Worked Example: A Nanobody Against an ESAT-6-like Protein

The target was an ESAT-6-like protein from Eubacteriales, possibly one domain of a longer chain: MANGIEIQTEALAADIRSMTEAVTQAERRTKEMFQLMSELDQMWDGPANRAFQAQFAADHSRMEALCREVRDLISCMEYAREQYDRCEDEVYETIASIQMEGGA

The binder was a nanobody of 119 residues, and its starting sequence was: QVQLQESGGGLVQAGGSLRLSCAASGIIISILTLAWYRQTPGKQRERIAIIFASGRTNYVDSVKGRFTISRDDAKNTMYLQMNSLIPEDTAVYYCNLKDIGPEEIAEFWGRGTQVTVSS

Residues are numbered in order along each chain as shown, so the nanobody numbers do not follow an antibody scheme. Nothing here was measured in a laboratory: the structures were computed, and each effect was called from how favorably a structure prediction model rated the interface.

The site lay on helices of the target and mixed several kinds of chemistry. Acidic residues E69, D72, E78 and E82 ran through it, with R71, I74, S75, C76 and Y79 among them and T20 and E21 to one side. In the starting model, the binder's T33 (CDR1) hydrogen-bonded to S75, while R47 (framework) and I50 (CDR2) packed on Y79. In CDR2, F52 packed on D72, S75 and C76, A53 and S54 hydrogen-bonded to D72, and R56 formed salt bridges with E69 and D72. From CDR3, K98 and I100 reached the stretch from R71 to E82, P102 packed on T20 and E21, and I105 packed on E78. Binder E107 sat close to target E82, two like charges side by side.

Trial 1 combined three swaps in the starting design, the first reference: S54→W in CDR2, and I100→H and I105→Y in CDR3. S54 had bonded to D72 through both its backbone and its side chain. I100 had packed on I74 and E78, with a backbone hydrogen bond to R71, and I105 had packed on E78. The trio was predicted to weaken binding severely, and the reference stood. The model gave no interface it trusted, so no new contacts can be read. One possible reason is the bulk of W54 where a small serine had fitted, but the three swaps cannot be separated.

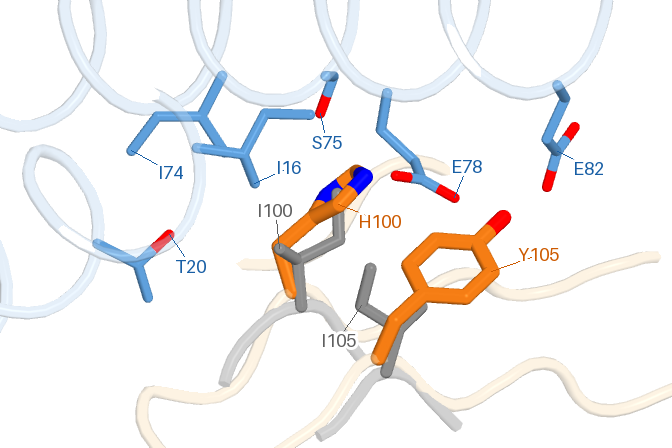
The binder swaps I100→H and I105→Y, with old side chains in gray, new ones in orange and target residues including I74, E78 and E82 in blue, the variant laid onto the earlier design's pose. In every panel, a dashed line is a polar contact in that particular model; the text counts only contacts that most of the models share.

Trial 2 made S30→D in CDR1 with K98→L and E104→G in CDR3. S30 and E104 had no steady contact with the target, while K98 had packed on Y79 and paired with the acid E82. Computed binding went up, and all three swaps were carried into the new reference. D30 now formed a salt bridge and a backbone hydrogen bond with R68, and L98 kept its packing on Y79 without the salt bridge to E82. G104 still touched nothing steadily. Elsewhere, I31 gained packing on R71, A53 and S54 gained contacts with R68, and P102 lost T20 and E21. The opposite charges of D30 and R68 may have helped, though the gain belongs to the set.

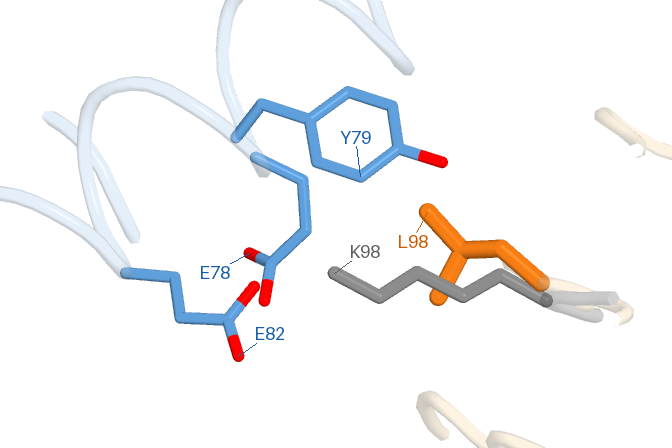
The swap K98→L in the binder, shown with target residues E78, Y79 and E82.

Trial 3 made a single swap, I50→Q, in CDR2. I50 had packed its greasy side chain on the target's Y79. Predicted binding was unchanged, so the reference kept I50. In the model, Q50 made a hydrogen bond to Y79 in place of the packing. Tyrosine offers both an aromatic ring and a polar hydroxyl, which probably explains why either kind of partner was accepted.

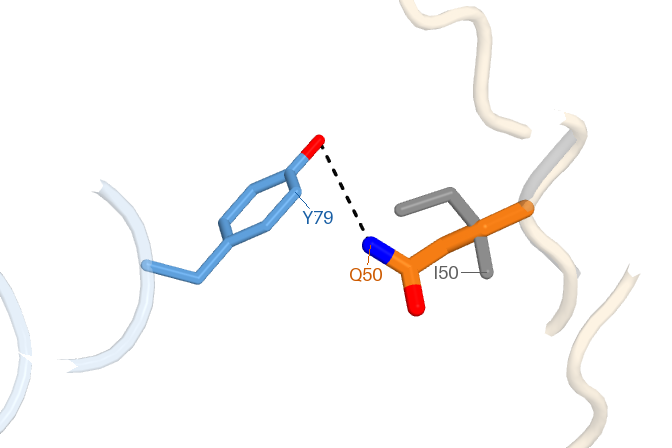
The swap I50→Q in the binder, shown with target residue Y79.

Trial 4 brought together S54→A, L98→W and I105→V. In the reference, S54 held D72 by backbone and side chain and also packed on R68; L98 packed on Y79, and I105 on E78. Computed binding went down by a wide margin, and all three swaps were dropped. With no trustworthy pose, the new contacts are unknown. Alanine cannot make the side-chain hydrogen bond that serine made to D72, which may have contributed, but W98 or V105 could equally have been at fault.

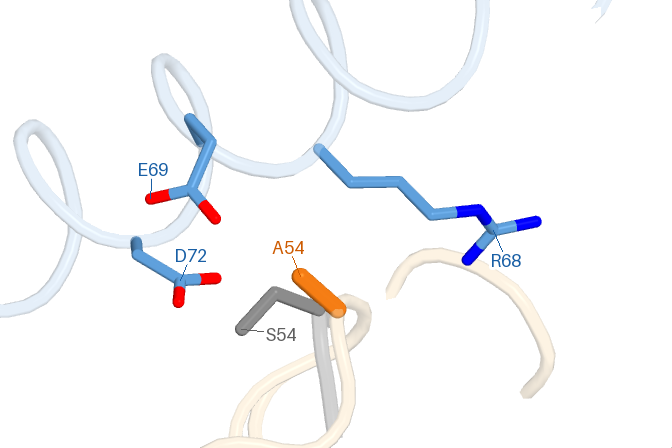
The swap S54→A in the binder, shown with target residues R68, E69 and D72, the variant laid onto the earlier design's pose.

Trial 5 changed D30→R, L98→I and I100→M. D30 paired with R68 and L98 packed on Y79. I100 packed on T20, I74 and E78, and its backbone bonded to R71. The combination was predicted to weaken binding strongly, leaving the reference as it was. Again the model settled on no reliable interface. R30 would have set a positive charge near the positive R68, a plausible source of trouble, although the two CDR3 swaps were never tested apart from it.

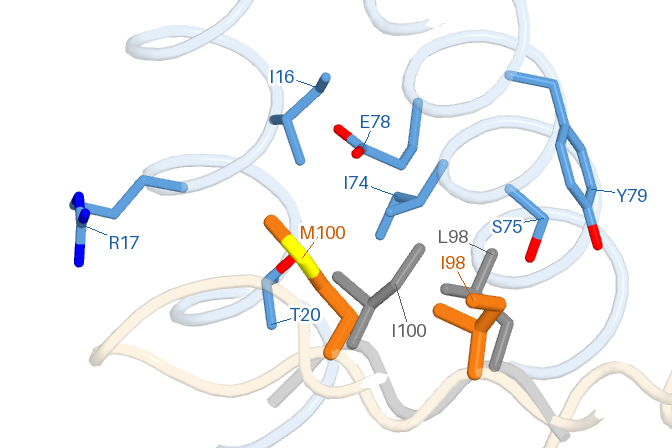
The swaps L98→I and I100→M in the binder, shown with target residues including T20, I74, E78 and Y79, the variant laid onto the earlier design's pose.

Trial 6 was the lone swap E107→H in CDR3. E107 had sat near E82, acid facing acid. This time predicted binding was improved, and H107 joined the reference. The histidine hydrogen-bonded to E82 and packed on it. L98 also gained packing on E78, while S54 lost its packing on R68. Since nothing else was changed, the gain can be assigned to this swap, and relief of the repulsion between like charges is the likely reason.

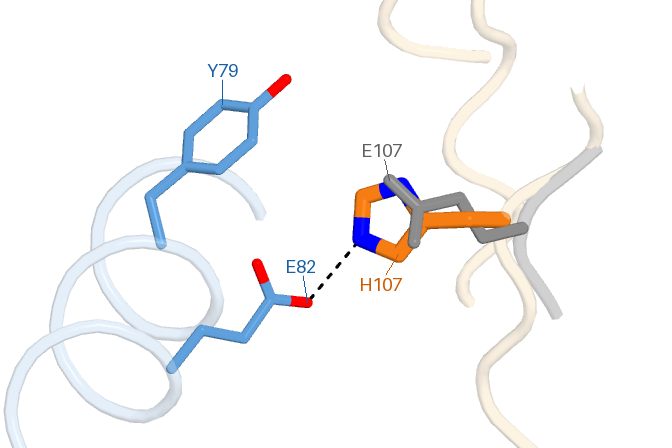
The swap E107→H in the binder, shown with target residues Y79 and E82.

Trial 7 set I31→Q in CDR1 beside L98→G and I105→Y in CDR3. I31 had packed on R71, L98 on E78 and Y79, and I105 on E78. Together they were predicted to reduce binding greatly, and the reference did not change. No dependable contacts came out of the model. Glycine has no side chain with which to replace leucine's packing, so G98 is a reasonable suspect, but not a proven one.

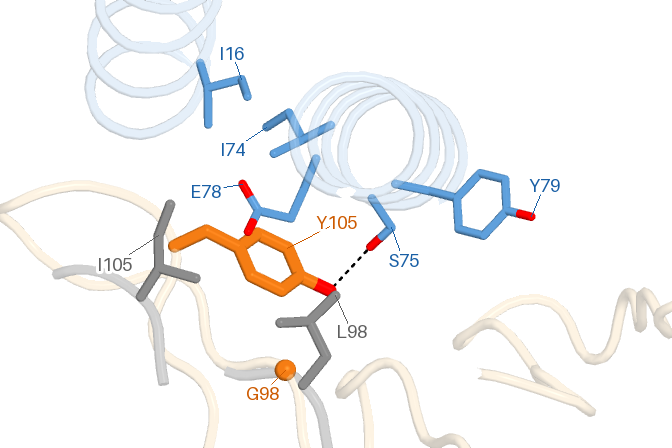
The swaps L98→G and I105→Y in the binder, shown with target residues including I74, E78 and Y79.

Trial 8 was D30→N alone. By this stage D30 made only a slight contact with R68. Predicted binding held level, and D30 was retained. N30 had no steady contact with the target at all. Asparagine is close to aspartate in size but carries no charge, so the negative charge at this position probably mattered little in the current reference.

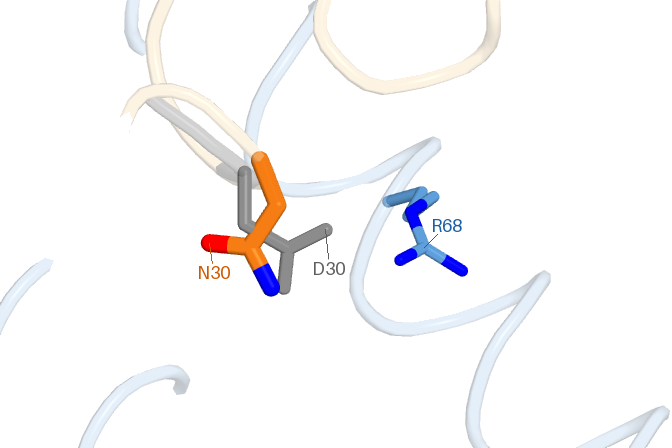
The swap D30→N in the binder, shown with target residue R68.

Trial 9 joined S54→T to G101→D and I105→V. S54 held D72 with its two kinds of hydrogen bond, G101 lightly touched T20, and I105 packed on E78. The computed effect was neutral, and none of the three was kept. T54 preserved both hydrogen bonds and added packing on R68, E69 and D72. D101 touched T20 as lightly as before, V105 still packed on E78, and P102 gained packing on T20 and E21. Threonine keeps serine's hydroxyl and is only a little larger, which probably let it fit.

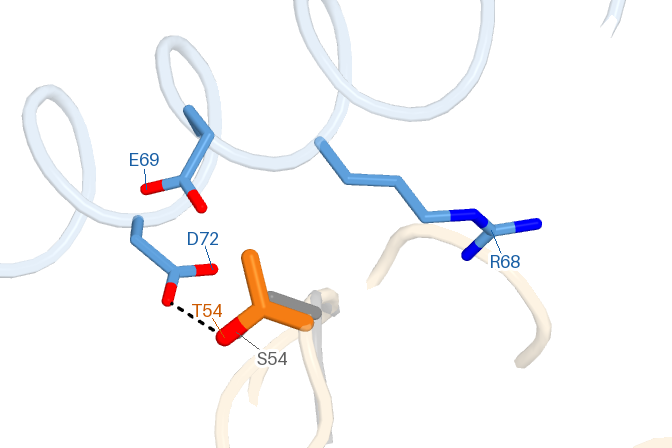
The swap S54→T in the binder, shown with target residues R68, E69 and D72.

Trial 10 altered three neighbors in CDR2: F52→Y, A53→M and S54→G. F52 had packed on D72, S75 and C76, A53 had given D72 a backbone hydrogen bond, and S54 had bonded to D72 by backbone and side chain. The result was a large predicted loss of binding, so the reference kept all three original residues. No pose was reliable enough to show what replaced those contacts. G54 has no side chain to bond with D72, which may be part of the answer, but the swaps came as a block.

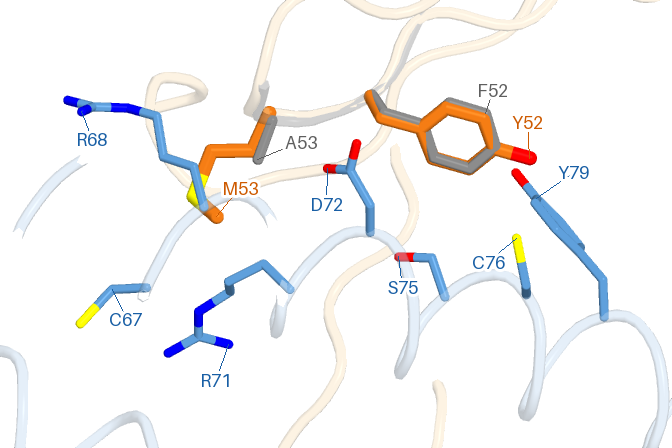
The swaps F52→Y and A53→M in the binder, shown with target residues including R68, D72, S75 and C76, the variant laid onto the earlier design's pose.

Trial 11 paired D30→E with S54→M and I105→Y. D30 barely reached R68, S54 made its hydrogen bonds to D72, and I105 packed on E78. Computed binding dropped sharply, and the reference was left alone. The model offered no credible contacts for the new residues. Methionine's side chain cannot replace serine's hydrogen bond to D72, one likely handicap among three untested individually.

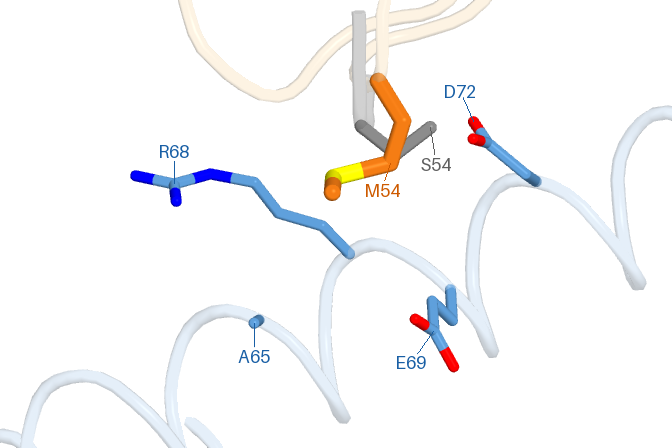
The swap S54→M in the binder, shown with target residues A65, R68, E69 and D72.

Trial 12 isolated S54→D. The serine's backbone and side chain both bonded to D72. This one swap was predicted to weaken binding severely, and S54 stayed. The new contacts could not be read with any confidence. Here the effect does belong to one residue, and the probable reason is charge: D54 placed a second acid beside D72, with E69 also nearby.

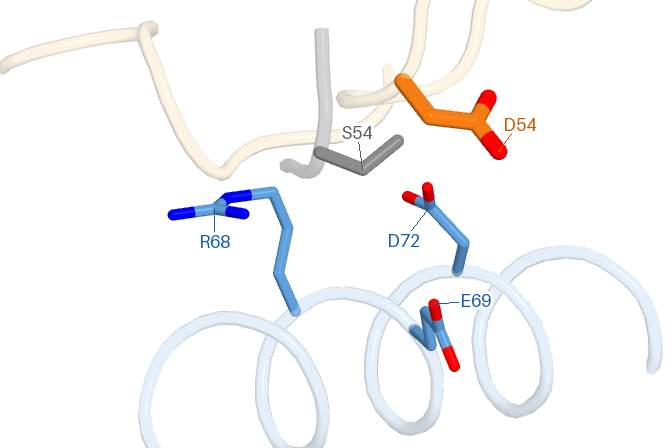
The swap S54→D in the binder, shown with target residues R68, E69 and D72.

Trial 13 combined I50→K, F52→I and S54→T, all in CDR2. I50 packed on Y79, F52 on D72, S75 and C76, and S54 bonded to D72. Predicted binding was much reduced, and the reference remained in place. No trusted interface emerged. T54 had been tolerated in an earlier combination, so the trouble more likely lay with K50, I52 or both; I52 lacks the aromatic ring of phenylalanine.

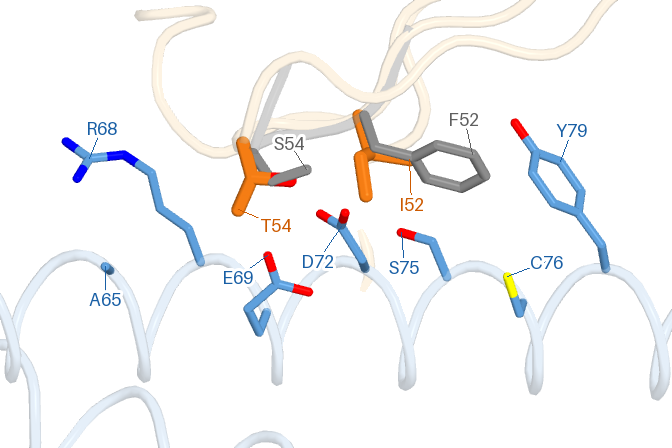
The swaps F52→I and S54→T in the binder, shown with target residues including E69, D72, S75 and C76, the variant laid onto the earlier design's pose.

Trial 14 tested L98→F by itself. L98 packed on E78 and Y79. Computed binding went down steeply, so leucine stayed in the reference. Yet F98 packed on S75 as well as E78 and Y79. The losses came elsewhere: the backbone hydrogen bonds from A53 to D72 and from I100 to R71 disappeared, as did I100's packing on I74. New contacts from Q44 to E90, I100 to R17 and I105 to I16 did not make up for them. The larger aromatic ring probably forced its neighbors to shift.

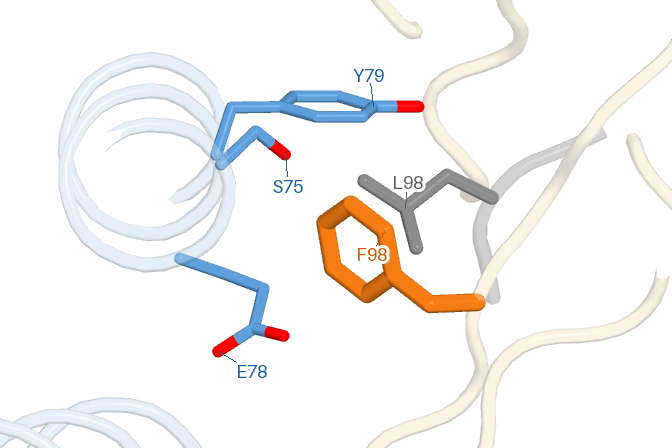
The swap L98→F in the binder, shown with target residues S75, E78 and Y79.

Trial 15 changed T33→D in CDR1 along with L98→Y and P102→Y in CDR3. T33 hydrogen-bonded to S75 and packed on S75 and Y79, L98 packed on E78 and Y79, and P102 packed on T24. Together they were predicted to weaken binding a great deal, and the reference held. The contacts of the variant remained unresolved. Y98 is another large aromatic, like the F98 that failed alone in the predictions, so it may have contributed; the shares of D33 and Y102 are unknown.

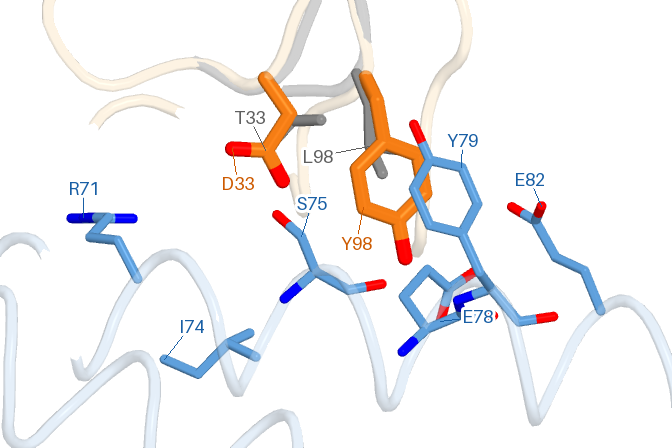
The swaps T33→D and L98→Y in the binder, shown with target residues including S75, E78, Y79 and E82, the variant laid onto the earlier design's pose.

Trial 16 returned to CDR2 with I50→M alone. I50 packed on Y79. Predicted binding was about the same, and I50 was kept. M50 also packed on Y79, as might be expected when one nonpolar side chain replaces another.

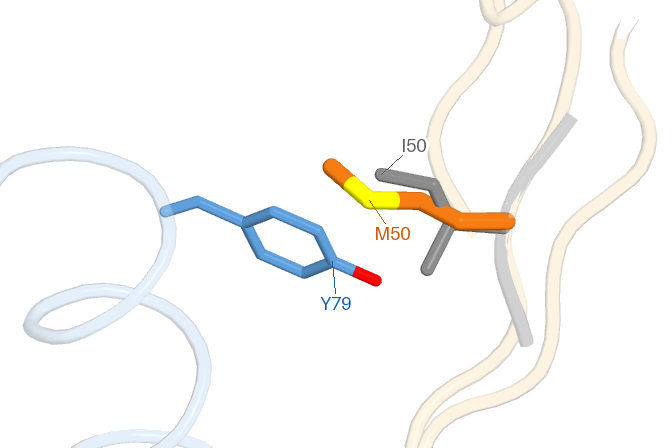
The swap I50→M in the binder, shown with target residue Y79.

Trial 17 made I31→L, S54→I and I105→Y. I31 packed on R71, S54 bonded to D72, and I105 packed on E78. The set was predicted to cut binding heavily, and the reference was unchanged. No firm contacts were modelled for it. I54 cannot make serine's side-chain hydrogen bond to D72, a likely part of the loss, though the other swaps may share in it.

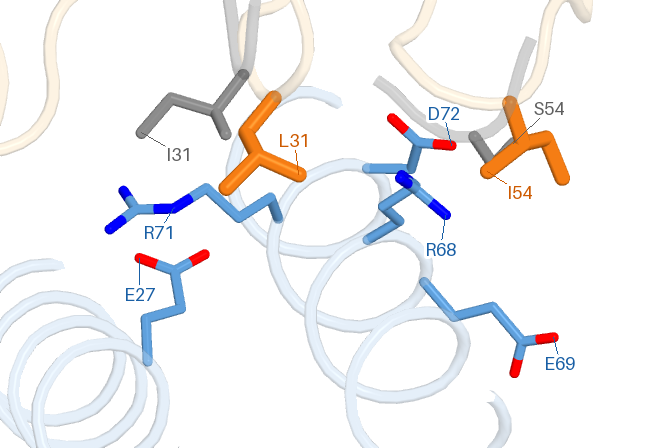
The swaps I31→L and S54→I in the binder, shown with target residues including E27, R68, R71 and D72.

The best design was therefore the one reached in trial 6, which carried S30→D, K98→L, E104→G and E107→H. Its predicted binding was far better than that of the start, and its modelled interface was confident. Its sequence was: QVQLQESGGGLVQAGGSLRLSCAASGIIIDILTLAWYRQTPGKQRERIAIIFASGRTNYVDSVKGRFTISRDDAKNTMYLQMNSLIPEDTAVYYCNLLDIGPEGIAHFWGRGTQVTVSS

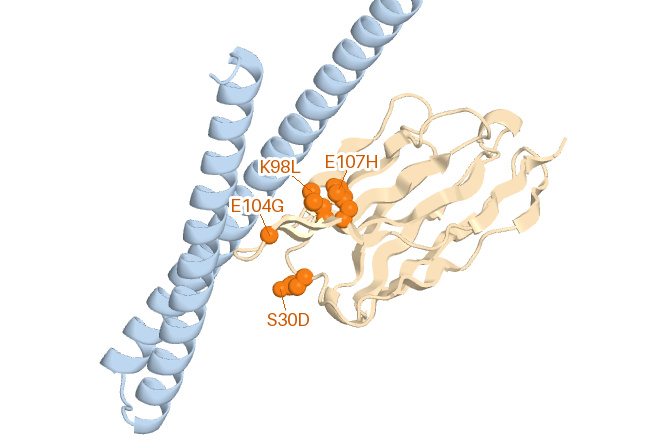
The whole final complex, with the target in pale blue, the binder in pale orange and the side chains that differ from the start as orange spheres.

What the predictions favored was a binder that met this target's acidic, partly greasy surface with matched chemistry. At 54, next to D72, they favored a small side chain with a hydroxyl. Serine served well, and threonine was tolerated in one combination, though it also appeared in a failed one. An acid there was harmful on its own, and W, A, G, M and I appeared only in combinations that failed. At 98, against E78 and Y79, they favored leucine. Phenylalanine failed alone, and W, I, G and Y failed in company, so a large aromatic is best avoided there.

At 107, facing E82, a side chain that can hydrogen-bond without a negative charge was the clearest single gain. Position 50, on Y79, was forgiving: I, Q and M were predicted equal, while K was seen only in a failed set. Position 30 did not need its charge in the later reference, since N did as well as D; R and E there were tested only in failed sets.

The remaining advice is less certain. I100, I105, F52 and T33 all made contacts worth preserving, but their replacements were never tested alone. Tyrosine at 105 appeared only in failed combinations, whereas valine there was once tolerated. R56, with its salt bridges to E69 and D72, was never varied, and opposite charge makes it a sensible residue to keep. Above all, the predictions favor keeping new acids away from D72 and E82, and avoiding bulk that disturbs neighboring contacts.